# Mutating a minibinder against a DUF1018 domain-containing protein

The target was a DUF1018 domain-containing protein.

Target sequence: MISTRQLKILQSLLVRRFNDREARLAFLSSLVCRELGSSKELTEDEAFKVLDWLGYNYSNEAYFDSHSTQHLSILAKCHELGWVHEATPRIPDLQRLGRWLLSKKCPVQKPLKEMTSKEVSKVIGALEKIIEKRYEKK

Starting minibinder sequence: MFEFFFEFFIEALGGDSEDLEDLLFKVFEKALRELRRAVKEKGGKDEEAQKAYKSIKKSMTRSFIAEFYFLKKILAQ

All structures were modelled, and every ranking reflects a computed assessment of the interface rather than a binding measurement.

## 1. D22E and F64K

The first variant combined D22E in binder helix 2 with F64K in helix 3, and it ranked worse than the starting design. One mutation lengthened an acidic side chain, and the other replaced an aromatic ring with a positive charge. Neither design had a reliable placement on the target, so contacts offered no explanation. The starting design remained the incumbent.

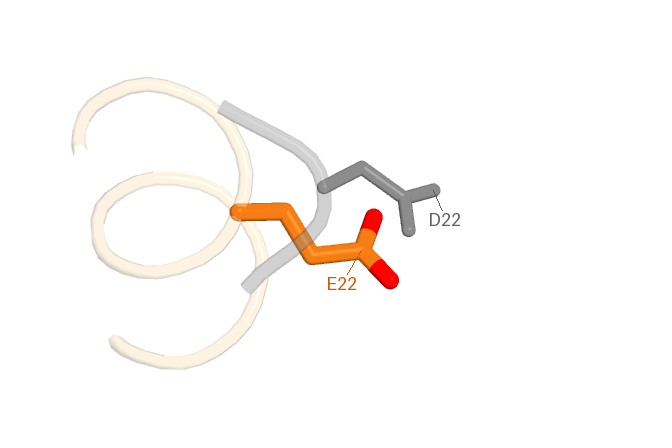
Binder mutation D22E, with no target residue near enough to draw, in the close-up colours of gray for the old side chain, orange for the new and blue for the target. In every panel, a dashed line is a polar contact in that particular model; the description keeps to bonds found in a majority of the models.

## 2. Y53R

Y53R, in binder helix 3, ranked worse. A flexible, charged side chain replaced a phenol ring, but the binding mode stayed uncertain and the cause could not be traced.

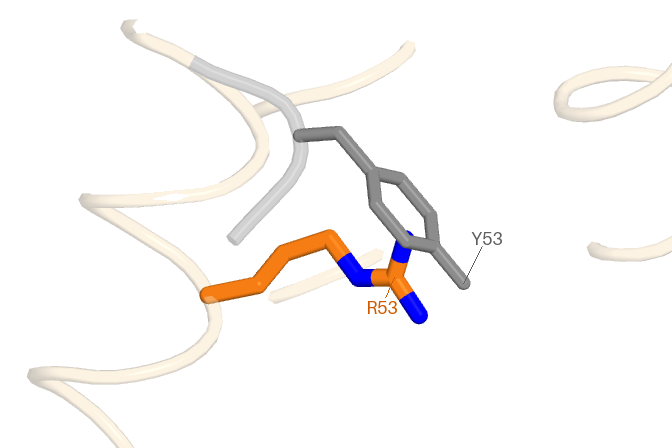
Binder mutation Y53R, with no target residue in range.

## 3. F68V

With F68V in helix 3, the design ranked far better. The binder now had a credible pose, in which its V68 lay against target W53. The compact valine may have left room for the broad tryptophan ring where phenylalanine crowded it, although there was no dependable earlier pose for comparison. This variant became the incumbent.

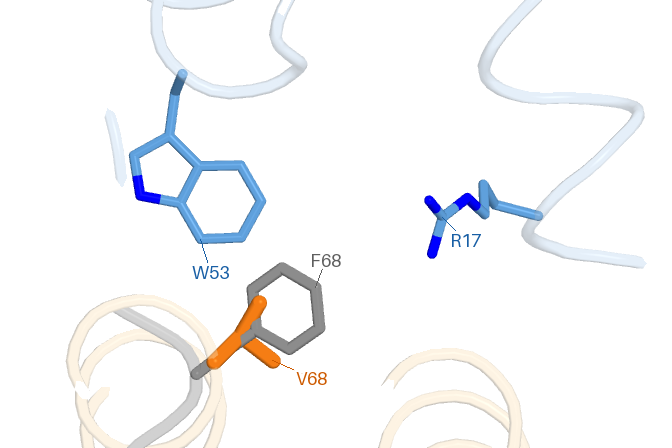
Binder mutation F68V with target R17 and W53.

## 4. R62Q

R62Q, also in helix 3, ranked far worse. The binder's arginine had only grazed target S30, yet with neutral glutamine the pose became uncertain. So marginal a contact did not explain so large a fall.

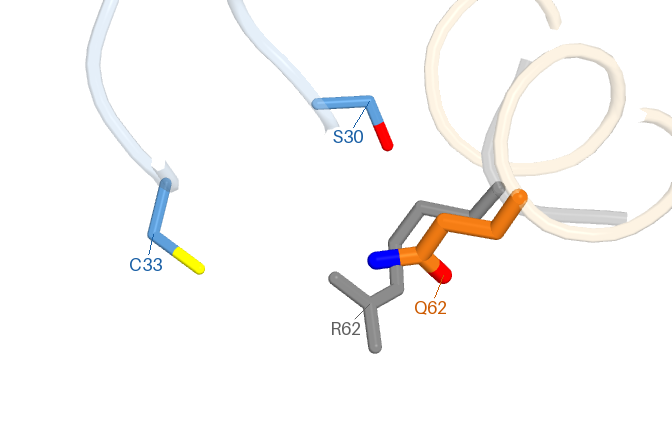
Binder mutation R62Q near target S30 and C33.

## 5. K57H

Introducing K57H in helix 3 gave a far worse ranking. Binder K57 had formed a salt bridge with target E22 and rested against target A26, while the variant had no trustworthy pose. Histidine is shorter and mostly uncharged, so it probably could not replace lysine's combination of a nonpolar stem and a positive tip.

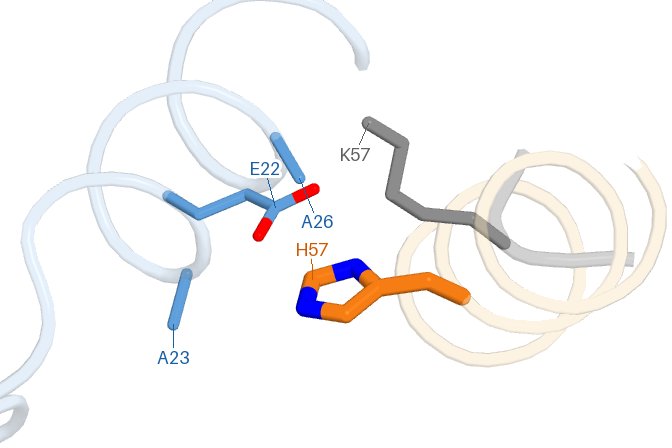
Binder mutation K57H beside target E22, A23 and A26.

## 6. I65V

The helix 3 mutation I65V ranked far worse. Binder I65 had nestled among target F27, S30, L31 and W53, a largely hydrophobic patch. Valine is only one carbon smaller, but the binder lost its defined placement, suggesting that this patch needed to be filled closely.

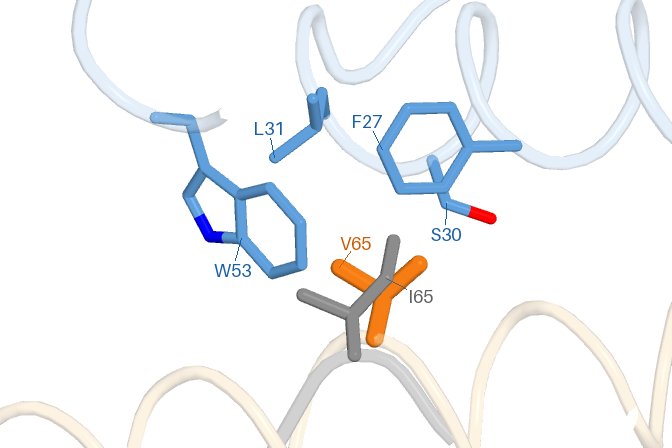
Binder mutation I65V among target F27, S30, L31 and W53.

## 7. L32Y and R62H

Together, L32Y in helix 2 and R62H in helix 3 ranked far worse. Binder L32 had packed against target A23, R62 had brushed target S30, and the variant could not be placed with confidence. Tyrosine may have been too bulky opposite the alanine, but the two effects could not be separated.

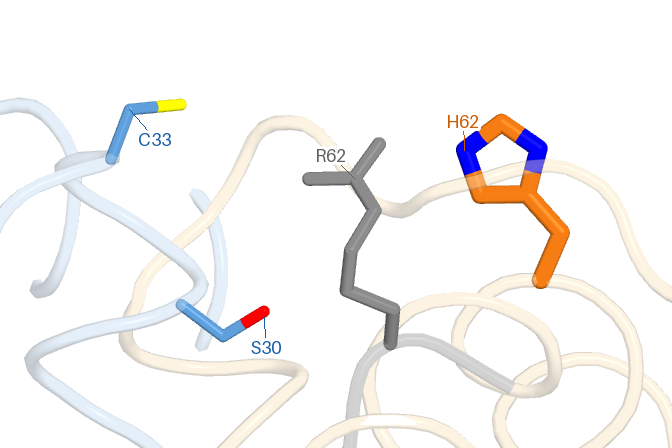
Binder mutation R62H near target S30 and C33, with the variant laid onto the earlier pose.

## 8. E29H

E29H, in helix 2, left the design ranking far worse. Binder E29 had lain along the target loop of F18, N19 and D20, hydrogen bonding to the backbone of the last two despite sharing the negative charge of D20. No reliable pose remained with histidine, whose rigid ring perhaps could not meet the backbone at a suitable angle.

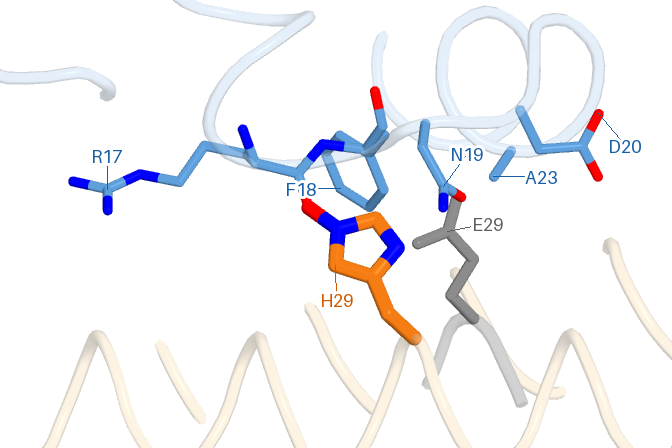
Binder mutation E29H with target R17, F18, N19, D20 and A23.

## 9. Y53L

The Y53L variant ranked far worse. In the incumbent, binder Y53 both packed against target E22 and hydrogen bonded to it. Leucine has no hydroxyl to offer a carboxylate, which may be why the pose became uncertain.

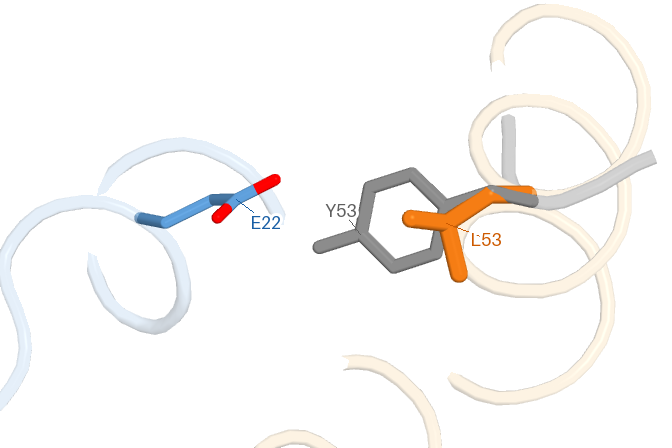
Binder mutation Y53L beside target E22, with the variant laid onto the earlier pose.

## 10. K72R

K72R, in helix 3, ranked better. Like the lysine, binder R72 lay against target W53, but it added a hydrogen bond to that residue's backbone. The extra reach and hydrogen bond donors of arginine plausibly outweighed its proximity to the positive charge of target R17. Elsewhere, binder F64 shifted from target F27 to F18, and binder E29 lost its packing and charge conflict with target D20. The mutation was carried forward.

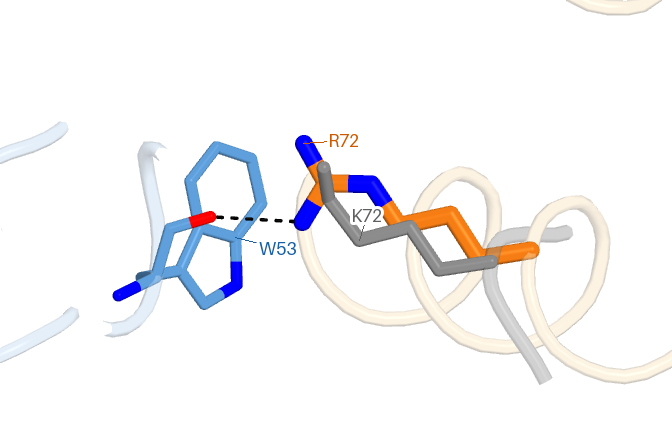
Binder mutation K72R beside target W53.

## 11. R62S

With R62S, the ranking was essentially unchanged. Binder S62 skimmed target S30 much as arginine had, so a positive charge appeared dispensable here. Why glutamine had fared so poorly in the earlier incumbent remained unexplained. R62 was retained.

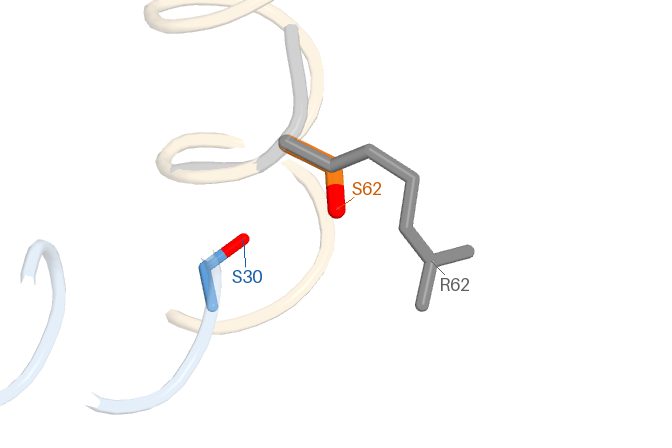
Binder mutation R62S near target S30.

## 12. F25Q

F25Q, in helix 2, ranked far worse. The ring of binder F25 had touched target R17, F18 and W53, and without it the model found no convincing pose. Polar glutamine was presumably a poor substitute for a flat hydrophobic surface between two aromatic residues.

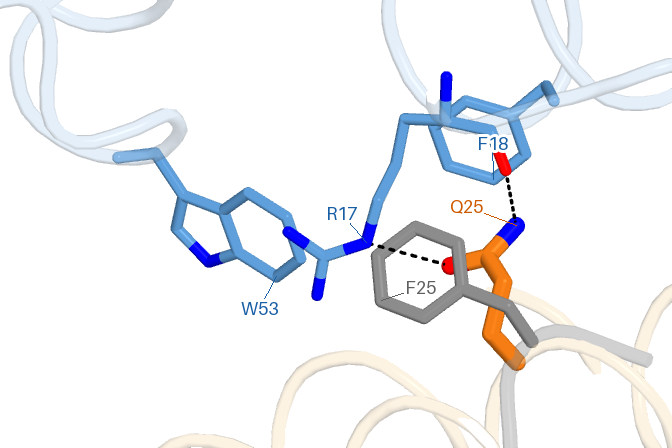
Binder mutation F25Q among target R17, F18 and W53.

## 13. L32N

Making L32N on its own produced a far worse ranking. Binder L32 had covered target A23, whereas the variant's placement was unresolved. An alanine methyl group offers an amide no hydrogen bond, so the site probably favored leucine's nonpolar packing.

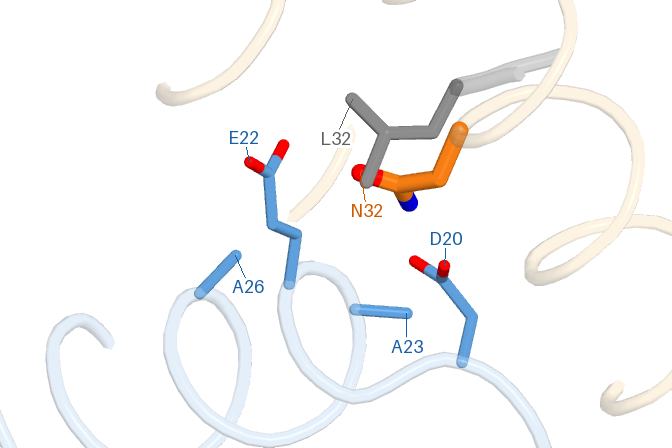
Binder mutation L32N with target D20, E22, A23 and A26.

## 14. E29N

The E29N variant ranked better. Binder E29 had hydrogen bonded to the backbone of target N19 and D20. Asparagine bonded instead to the backbone of R17 and N19, kept the packing against F18 and added packing against N19. A small amide can both donate and accept hydrogen bonds, and it may have fitted this loop more closely than glutamate or histidine. Although binder F28 lost contact with target A23, and binder R72 its packing on target W53, this variant became the incumbent.

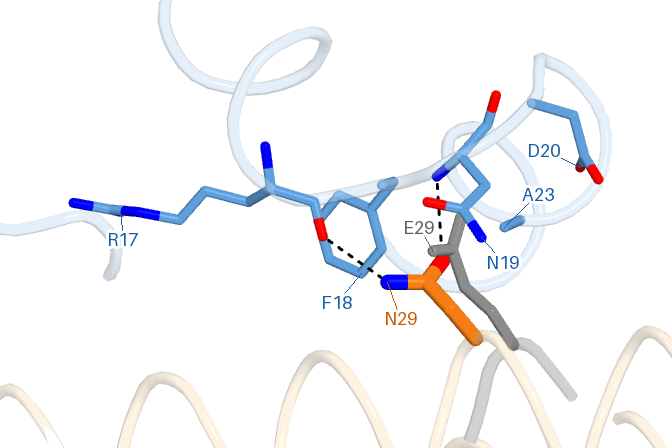
Binder mutation E29N with target R17, F18, N19, D20 and A23.

## 15. Y53N

Y53N ranked far worse. Binder N53 made no lasting contact, giving up tyrosine's packing and hydrogen bond with target E22. Binder K54 now touched target E22 and binder K57 paired with target D20, but binder N29, L32 and R36 lost contacts with target F18, A23 and E22, respectively. With arginine and leucine also ranking lower, the position seemed to need tyrosine's long, rigid shape and polar tip.

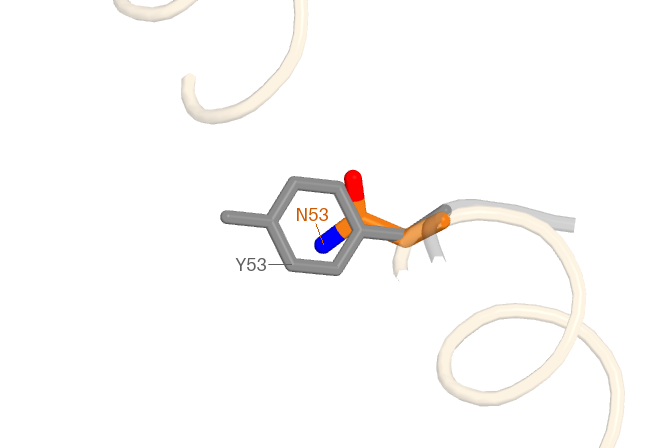
Binder mutation Y53N, with no target residue close enough to show.

## 16. I65V

I65V, repeated in the current incumbent, again ranked far worse. This time a pose survived, with binder V65 touching target F27 but no longer S30, L31 or W53. Binder N29, L32 and R36 lost the same contacts as in the previous variant. Binder F28 regained target A23 and binder K54 formed a salt bridge with target E22, but these gains apparently could not offset the underfilled patch.

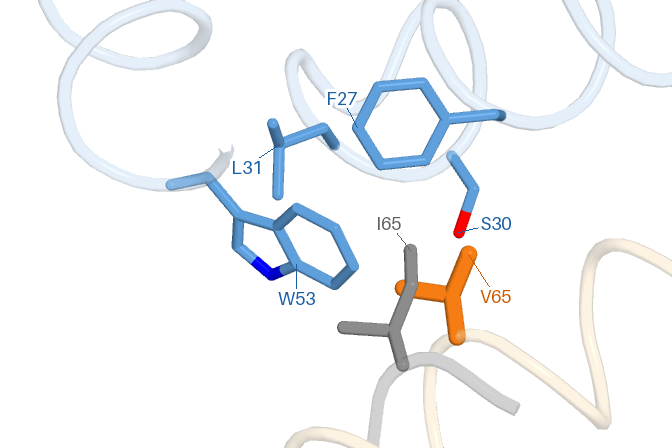
Binder mutation I65V with target F27, S30, L31 and W53.

## 17. G15K and V39F

Pairing G15K in a binder loop with V39F in helix 2 gave a variant that ranked worse. Neither position made steady contact with the target before or after, so the contacts did not account for the result. An effect on the binder's own fold was possible.

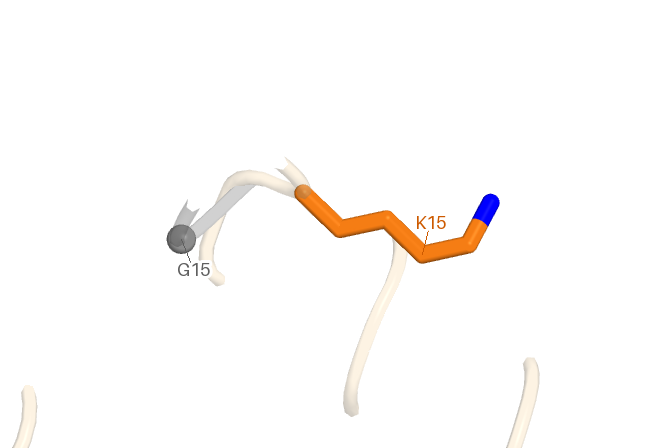
Binder mutation G15K, with no target residue nearby.

## 18. F25L

With F25L, the design ranked far worse. Binder L25 still touched target R17 and F18 but no longer reached W53. Binder F64 picked up a contact with that tryptophan, while binder N29 lost its packing on target F18. Taken with F25Q, this suggested that the site needed the breadth of the ring as well as its hydrophobicity.

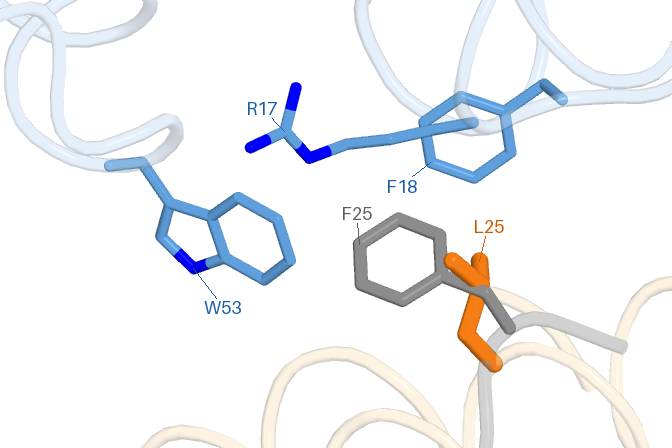
Binder mutation F25L among target R17, F18 and W53.

## 19. R33Q and Y69E

R33Q in helix 2, combined with Y69E in helix 3, ranked better. Binder R33 had only brushed target N19, and Q33 touched N19 and D20 just as lightly. Binder Y69 had made no stable contact, whereas E69 packed against target W53 and hydrogen bonded to it, as a carboxylate can with an indole NH. Binder R72 also recovered its packing there. These contacts offered a plausible explanation, but neither mutation was tested alone. Both were kept.

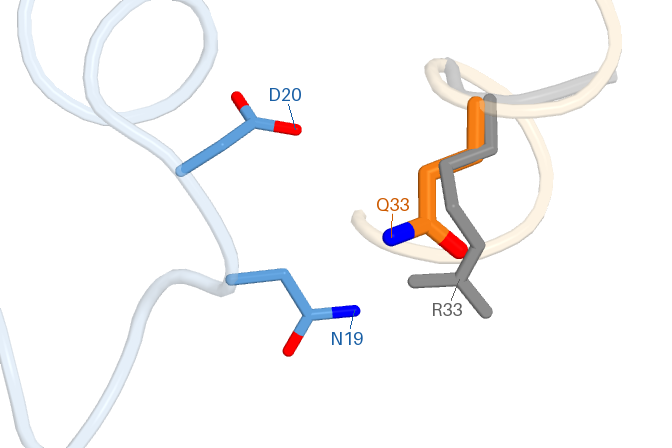
Binder mutation R33Q near target N19 and D20.

## The resulting design and what the target favored

The best design carried E29N, R33Q, F68V, Y69E and K72R. It ranked far better than the start and had a confidently predicted interface.

Final sequence: MFEFFFEFFIEALGGDSEDLEDLLFKVFNKALQELRRAVKEKGGKDEEAQKAYKSIKKSMTRSFIAEVEFLRKILAQ

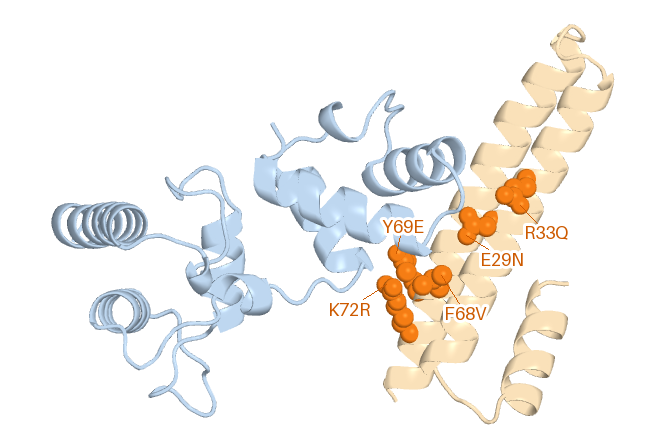
The whole final complex, with the target pale blue, the binder pale orange and side chains that differ from the start shown as orange spheres.

The predictions favored closely fitted hydrophobic packing from binder helices 2 and 3. Around target W53, they preferred an aromatic ring at binder position 25, isoleucine at 65 and compact valine at 68, bordered by hydrogen bonds from R72 and E69. Binder L32 supplied nonpolar cover for target A23. Binder F28 and F64 lay against target F18, and binder T61 against target A26 and S30, though none of these three was tested alone.

On the polar side, the predictions favored a small amide at binder position 29 for the backbone of target R17 and N19, with tyrosine at 53 and lysine at 57 for target E22. Untested salt bridges joined binder E21 to target R17, and binder R36 to target D20 and E22.

The changes predicted to be unfavorable included shrinking binder F25 or I65, making L32 polar, placing histidine at 29 or 57, and replacing Y53 with arginine, leucine or asparagine. At 62, serine was tolerated but glutamine was not, a warning against assuming that a lightly touching position can accept any side chain.